# Fitting a nanobody to a bacterial phosphatase

Target, a probable 2-phosphosulfolactate phosphatase from bacteria: MNIDLYLLPDLYDADNSKEYGVIIDLLRNSTMITKLFENGIYELVPISSVSSISKFKEFIKFGERNSIKIKGFDYGNSPYEIKDLDFSRKKGVIYSTNGTRAIIRIGQYIPNLIIASMRNMESVVKHIKKIGADISIVLSGQNNLIALEDVYCGGFLMDSLLEEKLDITMNDSAYLSLISYRAVKHSLKNAVRKTEHGKELIWKGFEKDIDMALEKNVTDLIPLYHAGIIHSIRHV

Starting binder, a nanobody: QVQLQESGGGLVQAGGSLRLSCAASGNVFSIYMQGWYRQAPGKEREFVAGINSRKILYADSVKGRFTISRDNAKNTVYLQMNSLKPEDTAVYYCAALGRFDVDMYWGQGTQVTVSS

Folding the sequences together gives this model.
Amino acid sequence: MNIDLYLLPDLYDADNSKEYGVIIDLLRNSTMITKLFENGIYELVPISSVSSISKFKEFIKFGERNSIKIKGFDYGNSPYEIKDLDFSRKKGVIYSTNGTRAIIRIGQYIPNLIIASMRNMESVVKHIKKIGADISIVLSGQNNLIALEDVYCGGFLMDSLLEEKLDITMNDSAYLSLISYRAVKHSLKNAVRKTEHGKELIWKGFEKDIDMALEKNVTDLIPLYHAGIIHSIRHV
Amino acid sequence: QVQLQESGGGLVQAGGSLRLSCAASGNVFSIYMQGWYRQAPGKEREFVAGINSRKILYADSVKGRFTISRDNAKNTVYLQMNSLKPEDTAVYYCAALGRFDVDMYWGQGTQVTVSS
């Protein structure tokens, strides 16, 4: 199994297209998407432009700019703020500055995008093992800069894949993610809090979103992006 | 290990202006971000503004009316509050976030009262 990790969406090699990929945006988009499906949401549409929101009259609207809820949206992108809400059988639309743009951009090249977080990592790894094909991992970053928390989450994915005793070939970016995670895995909360995005979230009062992003393996739900829409699947 | 001292609070009529100051002392090189929070009676403490060498952040409720600035030589951060409204009435706390310990440091607070 060949695993290519891309530290940013802009580094993605379109000539290396695959049937399956993984998107990671640990703070907060991947964590938020996972939590929405844990809370029962039926369908989630990622958008890359706020102006598209008028198409989604009956949809619950999730969106942030600079970590803060967009005026006119129902919720921001805080998994903690929605943690006790029931979205059973509801449809949603989600906007984030970096994460939904990464999904939509990479989705032009890879038809099936798994949304991975620490919350669903075991199920994601088992699903990748069942697929048995080569995988691209794309880290979303922040404003076209490497997000170190995404590197740690990518490293957790790589470390978990190696524990499944798969014969894996990885590129240097995947190896960088692996060694970076292994260096901090016993103090991961402190390491994520010290990242630029972690500190910004703390300053803006979203520290509990970090705690939720670091809950490992609490759901078996796997959000899958295909043809413009995210639906949940369960690993088997 | 970081001490914060704010000044400049007071009573002002709606539409008026006020300037807050916050001097940092102690281990000032350990500061990641410095700025202000506020707490209205019966409400939670909320983010107002923050500044460091790379970015300036504002809460949506104050954007365009408040300006945060920094005098690096004095390790002092200023909040210029213009077009004040009665809903801006609160205790304003200077705050700093530590770069390495990632702890919040708080001033004692200064009362800002905007009369109609």
């Amino acid at each position: 199994m060949n695993i290519d990790l891309y530290l940013l969406p802009d580094l993605y090699d379109a000539d290396n297209s695959k049937e399956y990929g993984v998107i990671i945006d640990l703070l907060r988009n991947s964590t938020m998407i996972t939590k929405l499906f844990e809370n029962g949401i039926y369908e989630l549409v990622p958008i890359s432009s706020v102006s598209s929101i008028s198409k989604f009259k009956e949809f619950i609207k999730f969106g942030e700019r600079n970590s803060i809820k967009i005026k006119g949206f129902d919720y921001g992108n805080s998994p903690y703020e929605i943690k006790d809400l029931d979205f059973s059988r509801k449809k949603g639309v989600i906007y984030s500055t970096n994460g939904t743009r990464a999904i939509i951009r990479i989705g032009q090249y890879i038809p099936n995008l798994i949304i991975a977080s620490m919350r669903n990592m075991e199920s994601v790894v088992k699903h990748i093992k069942k697929i048995g094909a080569d995988i691209s991992i794309v880290l979303s970053g922040q404003n076209n800069l490497i997000a170190l928390e995404d590197v740690y989450c990518g490293g957790f994915l790589m470390d978990s894949l190696l524990e499944e005793k798969l014969d894996i070939t990885m590129n240097d970016s995947a190896y960088l993610s692996l060694i970076s995670y292994r260096a901090v895995k016993h103090s991961l909360k402190n390491a994520v809090r010290k990242t630029e995005h972690g500190k910004e979230l703390i300053w803006k009062g979203f520290e509990k979103d970090i705690d939720m992003a670091l809950e490992k393996n609490v759901t078996d739900l796997i959000p899958l992006y295909h043809a413009g829409i995210i639906h949940s699947i369960r690993h088997v | 290990q970081v001490q914060l001292q704010e000044s400049g609070g007071g009573l002002v009529q709606a539409g008026g202006s006020l300037r807050l100051s916050c001097a940092a002392s102690g281990n000032v090189f350990s500061i990641y971000m410095q700025g202000w929070y506020r707490q209205a009676p019966g409400k939670e403490r909320e983010f107002v503004a923050g500044i460091n060498s790379r970015k300036i952040l504002y809460a949506d409720s104050v954007k365009g009316r408040f300006t945060i600035s920094r005098d690096n030589a004095k390790n002092t951060v200023y909040l210029q509050m213009n077009s004040l409204k009665p809903e801006d009435t609160a205790v304003y706390y200077c705050a700093a976030l530590g770069r390495f310990d990632v702890d919040m440091y708080w001033g004692q607070g200064t009362q800002v009262t905007v009369s109609s």

Numbering runs sequentially along each chain, not by an antibody scheme. In what follows, residues numbered above 116 are the target's and the rest are the binder's. Every structure and every effect on binding comes from computation rather than experiment.

The site is largely helical, with charged K194, E196, K199, E200 and K204 beside hydrophobic I202 and W203. At the start, binder residues M33, Y37, F47, A95, L97 and M104 surround target W203, while Y32 and K55 reach the glutamates. Each candidate is made from the baseline, the best design so far, and compared with it.

## Candidate 1

Problem. Does Y32F/M33I/L97R make this nanobody a better predicted binder?

Solution. No, a far worse one, with no reliable placement on the target. In the baseline, Y32 hydrogen-bonds to E196, M33 touches W203, and L97 lies against K199, I202 and W203. Arginine may be unwelcome among hydrophobic groups and beside a lysine, but the three replacements cannot be judged separately.

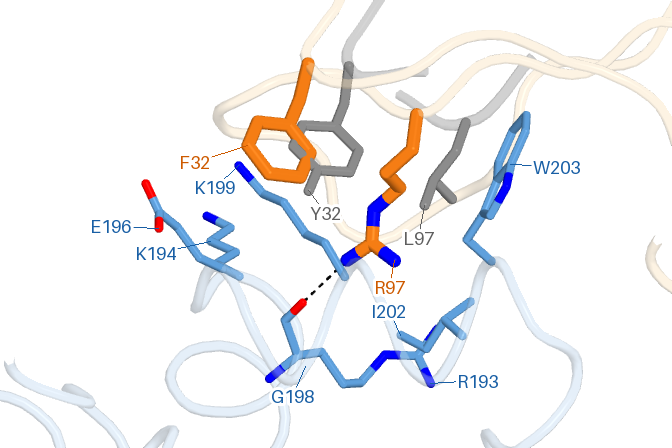
L97R and Y32F near target E196, K199, I202 and W203, with old side chains gray, new ones orange and target residues blue. Each close-up shows one of several predicted models, with close polar atoms joined by dashes; the description keeps to bonds found in a majority of the models.

## Candidate 2

Problem. Say whether L57Y/G98P/F100W raises predicted binding.

Solution. It doesn't; it lowers it sharply, and the binding geometry becomes uncertain. L57 in CDR2 rests on K204, whereas G98 and F100 in CDR3 only graze K199 and K194. Proline might distort CDR3, though these sparse contacts do not explain the loss.

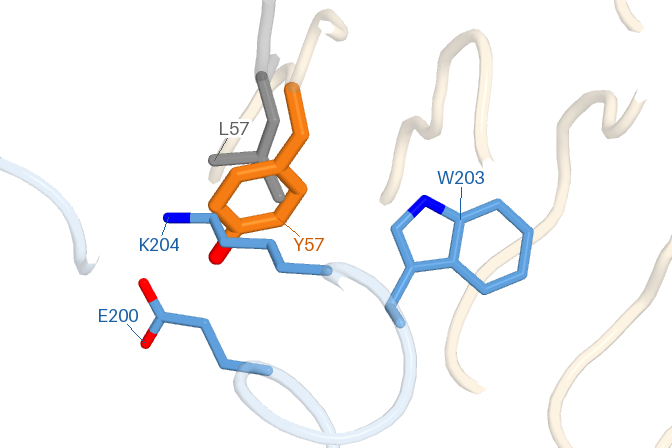
L57Y beside target E200, W203 and K204.

## Candidate 3

Problem. Compared with the baseline, does the Y32D/G35V/G50L version have improved predicted binding?

Solution. No, it declines steeply, and no dependable complex emerges. Aspartate puts a negative charge where Y32 bonds to the likewise negative E196. G35 and G50 sit at the edge of W203, so larger side chains there may take room the tryptophan needs.

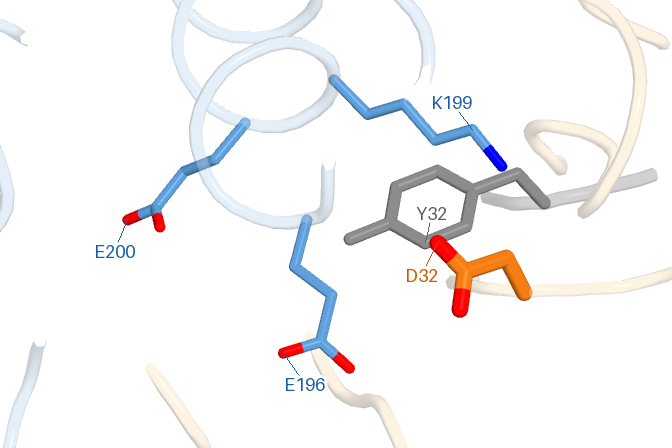
Y32D near target E196, K199 and E200.

## Candidate 4

Problem. Does G35F/R99L/V102I give a better predicted binder?

Solution. No, a much worse one, whose contacts cannot be trusted. Beforehand, V102 touches R193 and K194 and bonds to R193 through its backbone, while R99 only brushes K199. A ring replacing G35 could crowd W203, although either CDR3 replacement may also contribute.

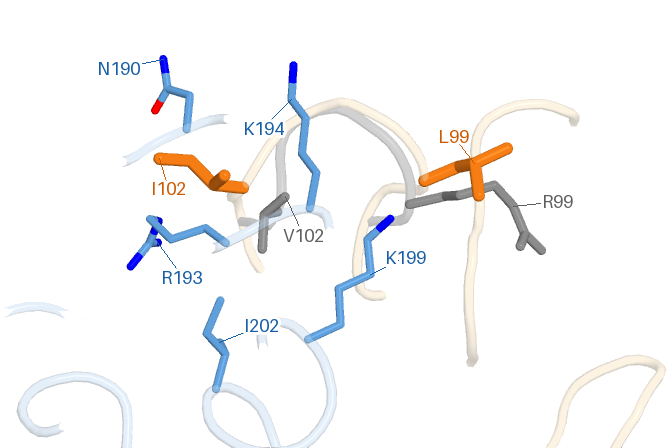
V102I and R99L near target N190, R193, K194 and K199.

## Candidate 5

Problem. Say whether M33I/L97F raises predicted binding.

Solution. It does. I33 keeps the contact with W203 and adds E200. F97 meets K199, I202 and W203 as leucine did, and its broader ring plausibly covers that patch more fully.

Elsewhere, Y32 now leans on E196 and hydrogen-bonds to E200, and the G98 backbone bonds to K199, while V102 stops packing against R193. Neither replacement earns sole credit, and both enter the baseline. Evidently M33I can be tolerated, despite its presence in candidate 1.

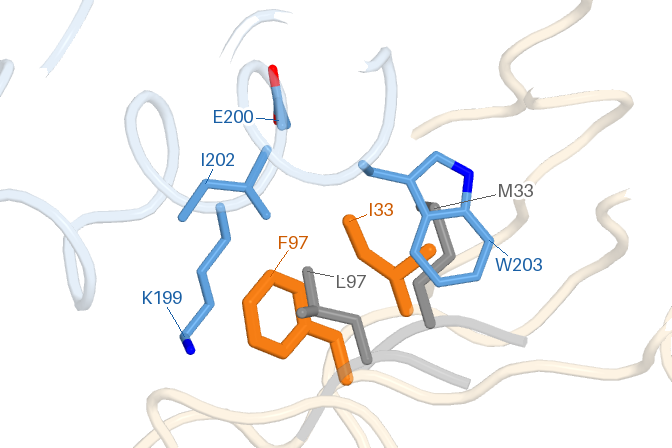
L97F and M33I with target K199, E200, I202 and W203.

## Candidate 6

Problem. Against the baseline, is the Q34T/K55G/V102T version expected to bind better?

Solution. No, predicted binding declines. Glycine at 55 gives up both the packing and the salt bridge with E200. T102 still touches N190 and K194 but lacks the backbone hydrogen bond to R193, and position 34 remains marginal to W203. Either loss could matter, and this candidate cannot separate them.

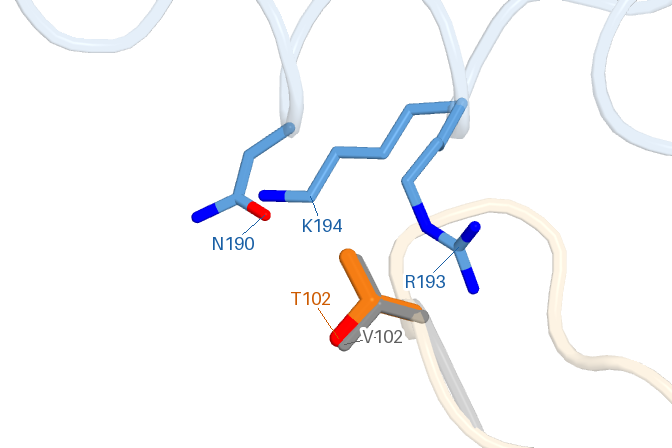
V102T beside target N190, R193 and K194.

## Candidate 7

Problem. Does Y32R/F97W make a better predicted binder?

Solution. No, a far worse one, without a credible bound position. Y32 lies against E196 and K199 and bonds to E200. Arginine might seem suited to the glutamates, but it removes the ring and brings positive charge near K199. Tryptophan may also be too large for the place F97 fills against I202 and W203.

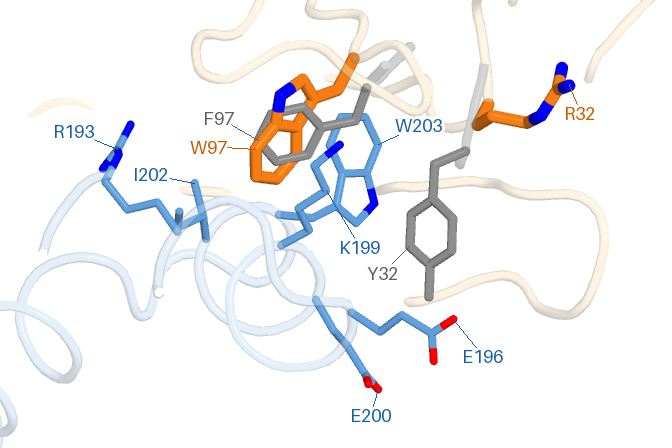
F97W and Y32R near target E196, K199, E200, I202 and W203.

## Candidate 8

Problem. Say whether F97S/G98N/V102Y raises predicted binding.

Solution. It doesn't; it lowers it greatly, leaving the complex unresolved. All three CDR3 positions engage the target in the baseline: F97 on the patch around I202, G98 through its backbone bond to K199, and V102 against N190 and K194. Small, polar serine probably cannot stand in for the ring, and the other replacements may disturb the loop.

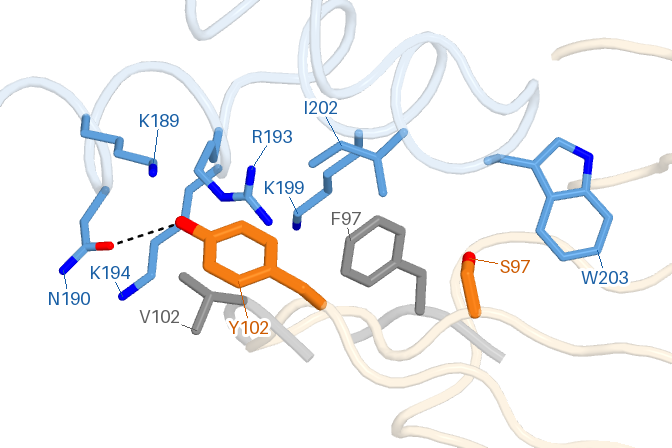
V102Y and F97S near target N190, K194, K199, I202 and W203.

## Candidate 9

Problem. Relative to the baseline, does the I33L/A95W/D101W version improve predicted binding?

Solution. No, it falls a long way, and the new contacts are uncertain. I33 and A95 both touch W203, and the D101 backbone bonds to K199. Since alanine's methyl group already reaches W203, tryptophan at 95 seems likely to overfill the space, though it is not tested alone.

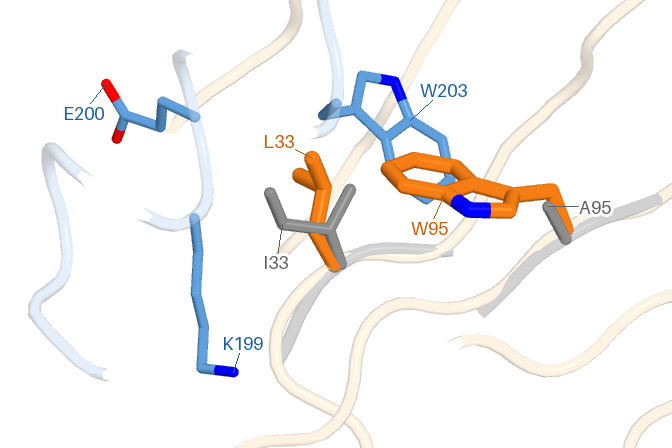
I33L and A95W, laid onto the earlier design's pose, with target K199, E200 and W203.

## Candidate 10

Problem. Does A95V/F97W/G98Y yield a better predicted binder?

Solution. No, a much worse one that cannot be placed reliably. Three residues grow together where CDR3 already meets K199, I202 and W203, so crowding is a reasonable inference. F97W again accompanies a large loss, but again alongside other replacements.

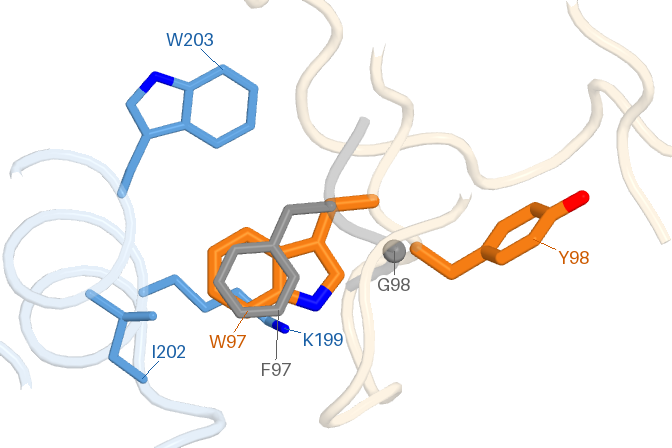
F97W and G98Y beside target K199, I202 and W203.

## Candidate 11

Problem. Say whether R54N/A95M raises predicted binding.

Solution. It doesn't; it lowers it severely, with no convincing arrangement on the target. In the baseline, R54 of CDR2 forms a salt bridge with E196, which neutral asparagine cannot reproduce. Methionine is hydrophobic but may be too long for the space between position 95 and W203. Either could account for the drop.

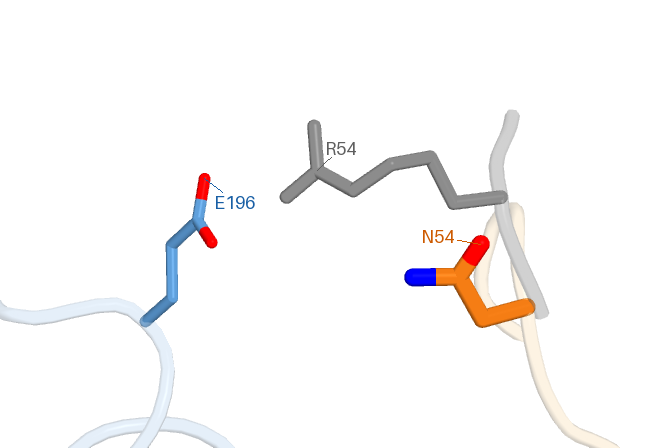
R54N beside target E196.

## Candidate 12

Problem. Compared with the baseline, does the Q34L/L57F/G98L version have improved predicted binding?

Solution. Yes, it improves. F57 retains K204 and also reaches E200, presumably laying its ring along the carbon portions of those charged side chains. L98 preserves the backbone bond to K199, so glycine is not required there. L34, like glutamine before it, hardly meets W203. The added contact suggests a role for F57 without proving one, and all three replacements are carried forward.

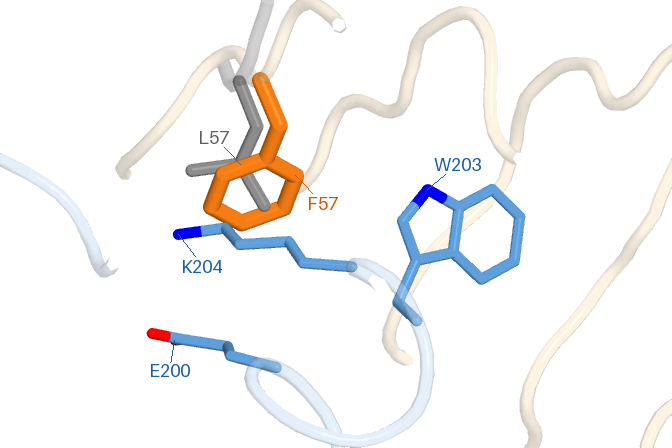
L57F with target E200, W203 and K204.

## Candidate 13

Problem. Does Y32N/G50H/A95N make a better predicted binder?

Solution. No, a far worse one, with no trustworthy complex. Y32N removes the ring that rests on E196 and K199. G50H and A95N add bulk and polarity where small residues border W203, probably a poor match for its largely nonpolar ring system.

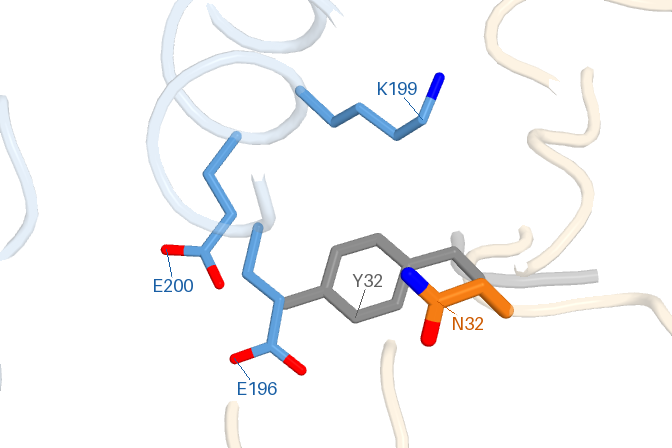
Y32N, laid onto the earlier design's pose, with target E196, K199 and E200.

## Candidate 14

Problem. Say whether L34H/G50A/F57I raises predicted binding.

Solution. It doesn't; it lowers it sharply. I57 holds K204 but loses E200, and K55 also stops packing against E200. H34 stays peripheral, while A50 now presses on W203. An added contact need not help: even a methyl group at 50 might shift the fit. The contacts alone do not explain so large a fall.

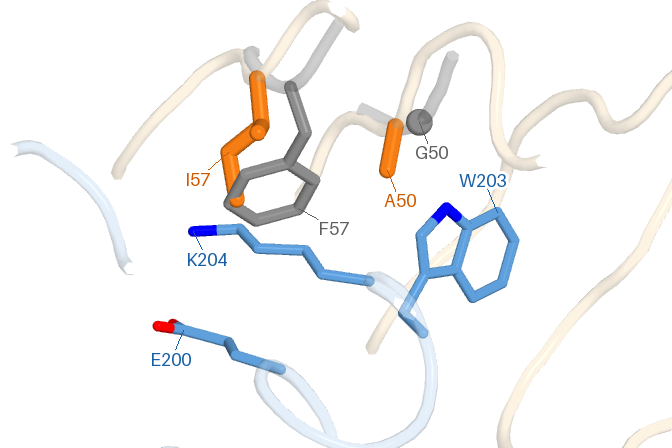
F57I and G50A near target E200, W203 and K204.

## Candidate 15

Problem. Against the baseline, is the Y32F/K55G/M104K version expected to bind better?

Solution. Yes, predicted binding improves, and all three replacements are kept. F32 stays against E196 and K199 without tyrosine's hydrogen bond to E200, and G55 has no lasting target contact. K104 touches W203 as methionine did, a pairing that suits lysine's long chain and positive charge.

New hydrogen bonds appear elsewhere: the A49 backbone to W203, N52 to E200, and R54 to Q142 in a target loop. These may outweigh the lost interactions. Y32F and K55G each appeared in a losing candidate, so a group's result is no verdict on each member.

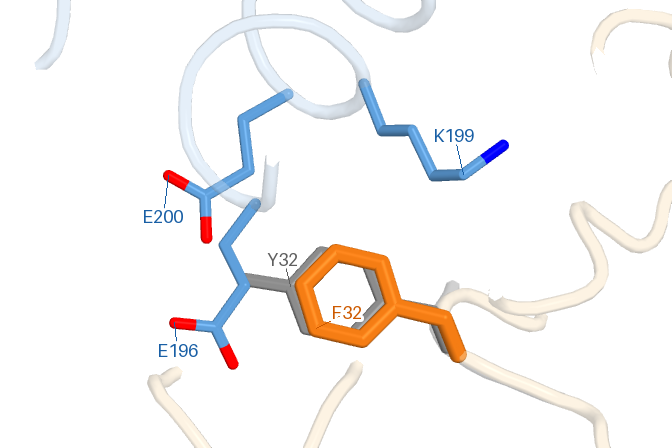
Y32F beside target E196, K199 and E200.

## The best design

The best design is candidate 15: QVQLQESGGGLVQAGGSLRLSCAASGNVFSIFILGWYRQAPGKEREFVAGINSRGIFYADSVKGRFTISRDNAKNTVYLQMNSLKPEDTAVYYCAAFLRFDVDKYWGQGTQVTVSS

It carries Y32F/M33I/Q34L/K55G/L57F/L97F/G98L/M104K and is predicted to bind far better than the start, with a confidently modelled interface.

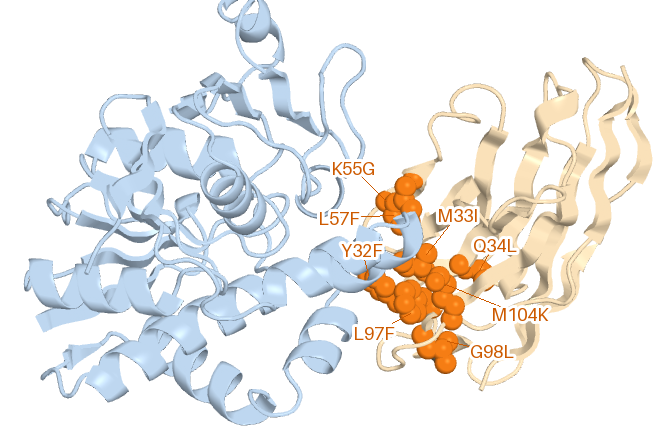
The whole final complex, with the target pale blue, the binder pale orange and side chains that differ from the start as orange spheres.

## What this target wants

The predictions favor a close, mostly hydrophobic enclosure for target W203, built from binder I33, Y37, F47, F57, A95, F97 and K104, with hydrogen bonds from Y37 and the A49 backbone. Phenylalanine appears well suited to 32, 57 and 97, where it covers the helical surface from E196 to K204.

Around this core, the favored design supplies polar partners. R54 forms salt bridges with E196 and E200, and N52 bonds to E200. In CDR3, the L98 and D101 backbones hold K199, R99 bonds to the K194 backbone, and a compact valine at 102 meets N190 and K194. The hydroxyl at 32 and the lysine at 55 are dispensable in this setting.

The predictions argue against enlarging G35, G50 or A95, removing the ring at 32, or putting a charged, small polar or oversized residue at 97. Because every replacement is tested in a group, these preferences remain inferences.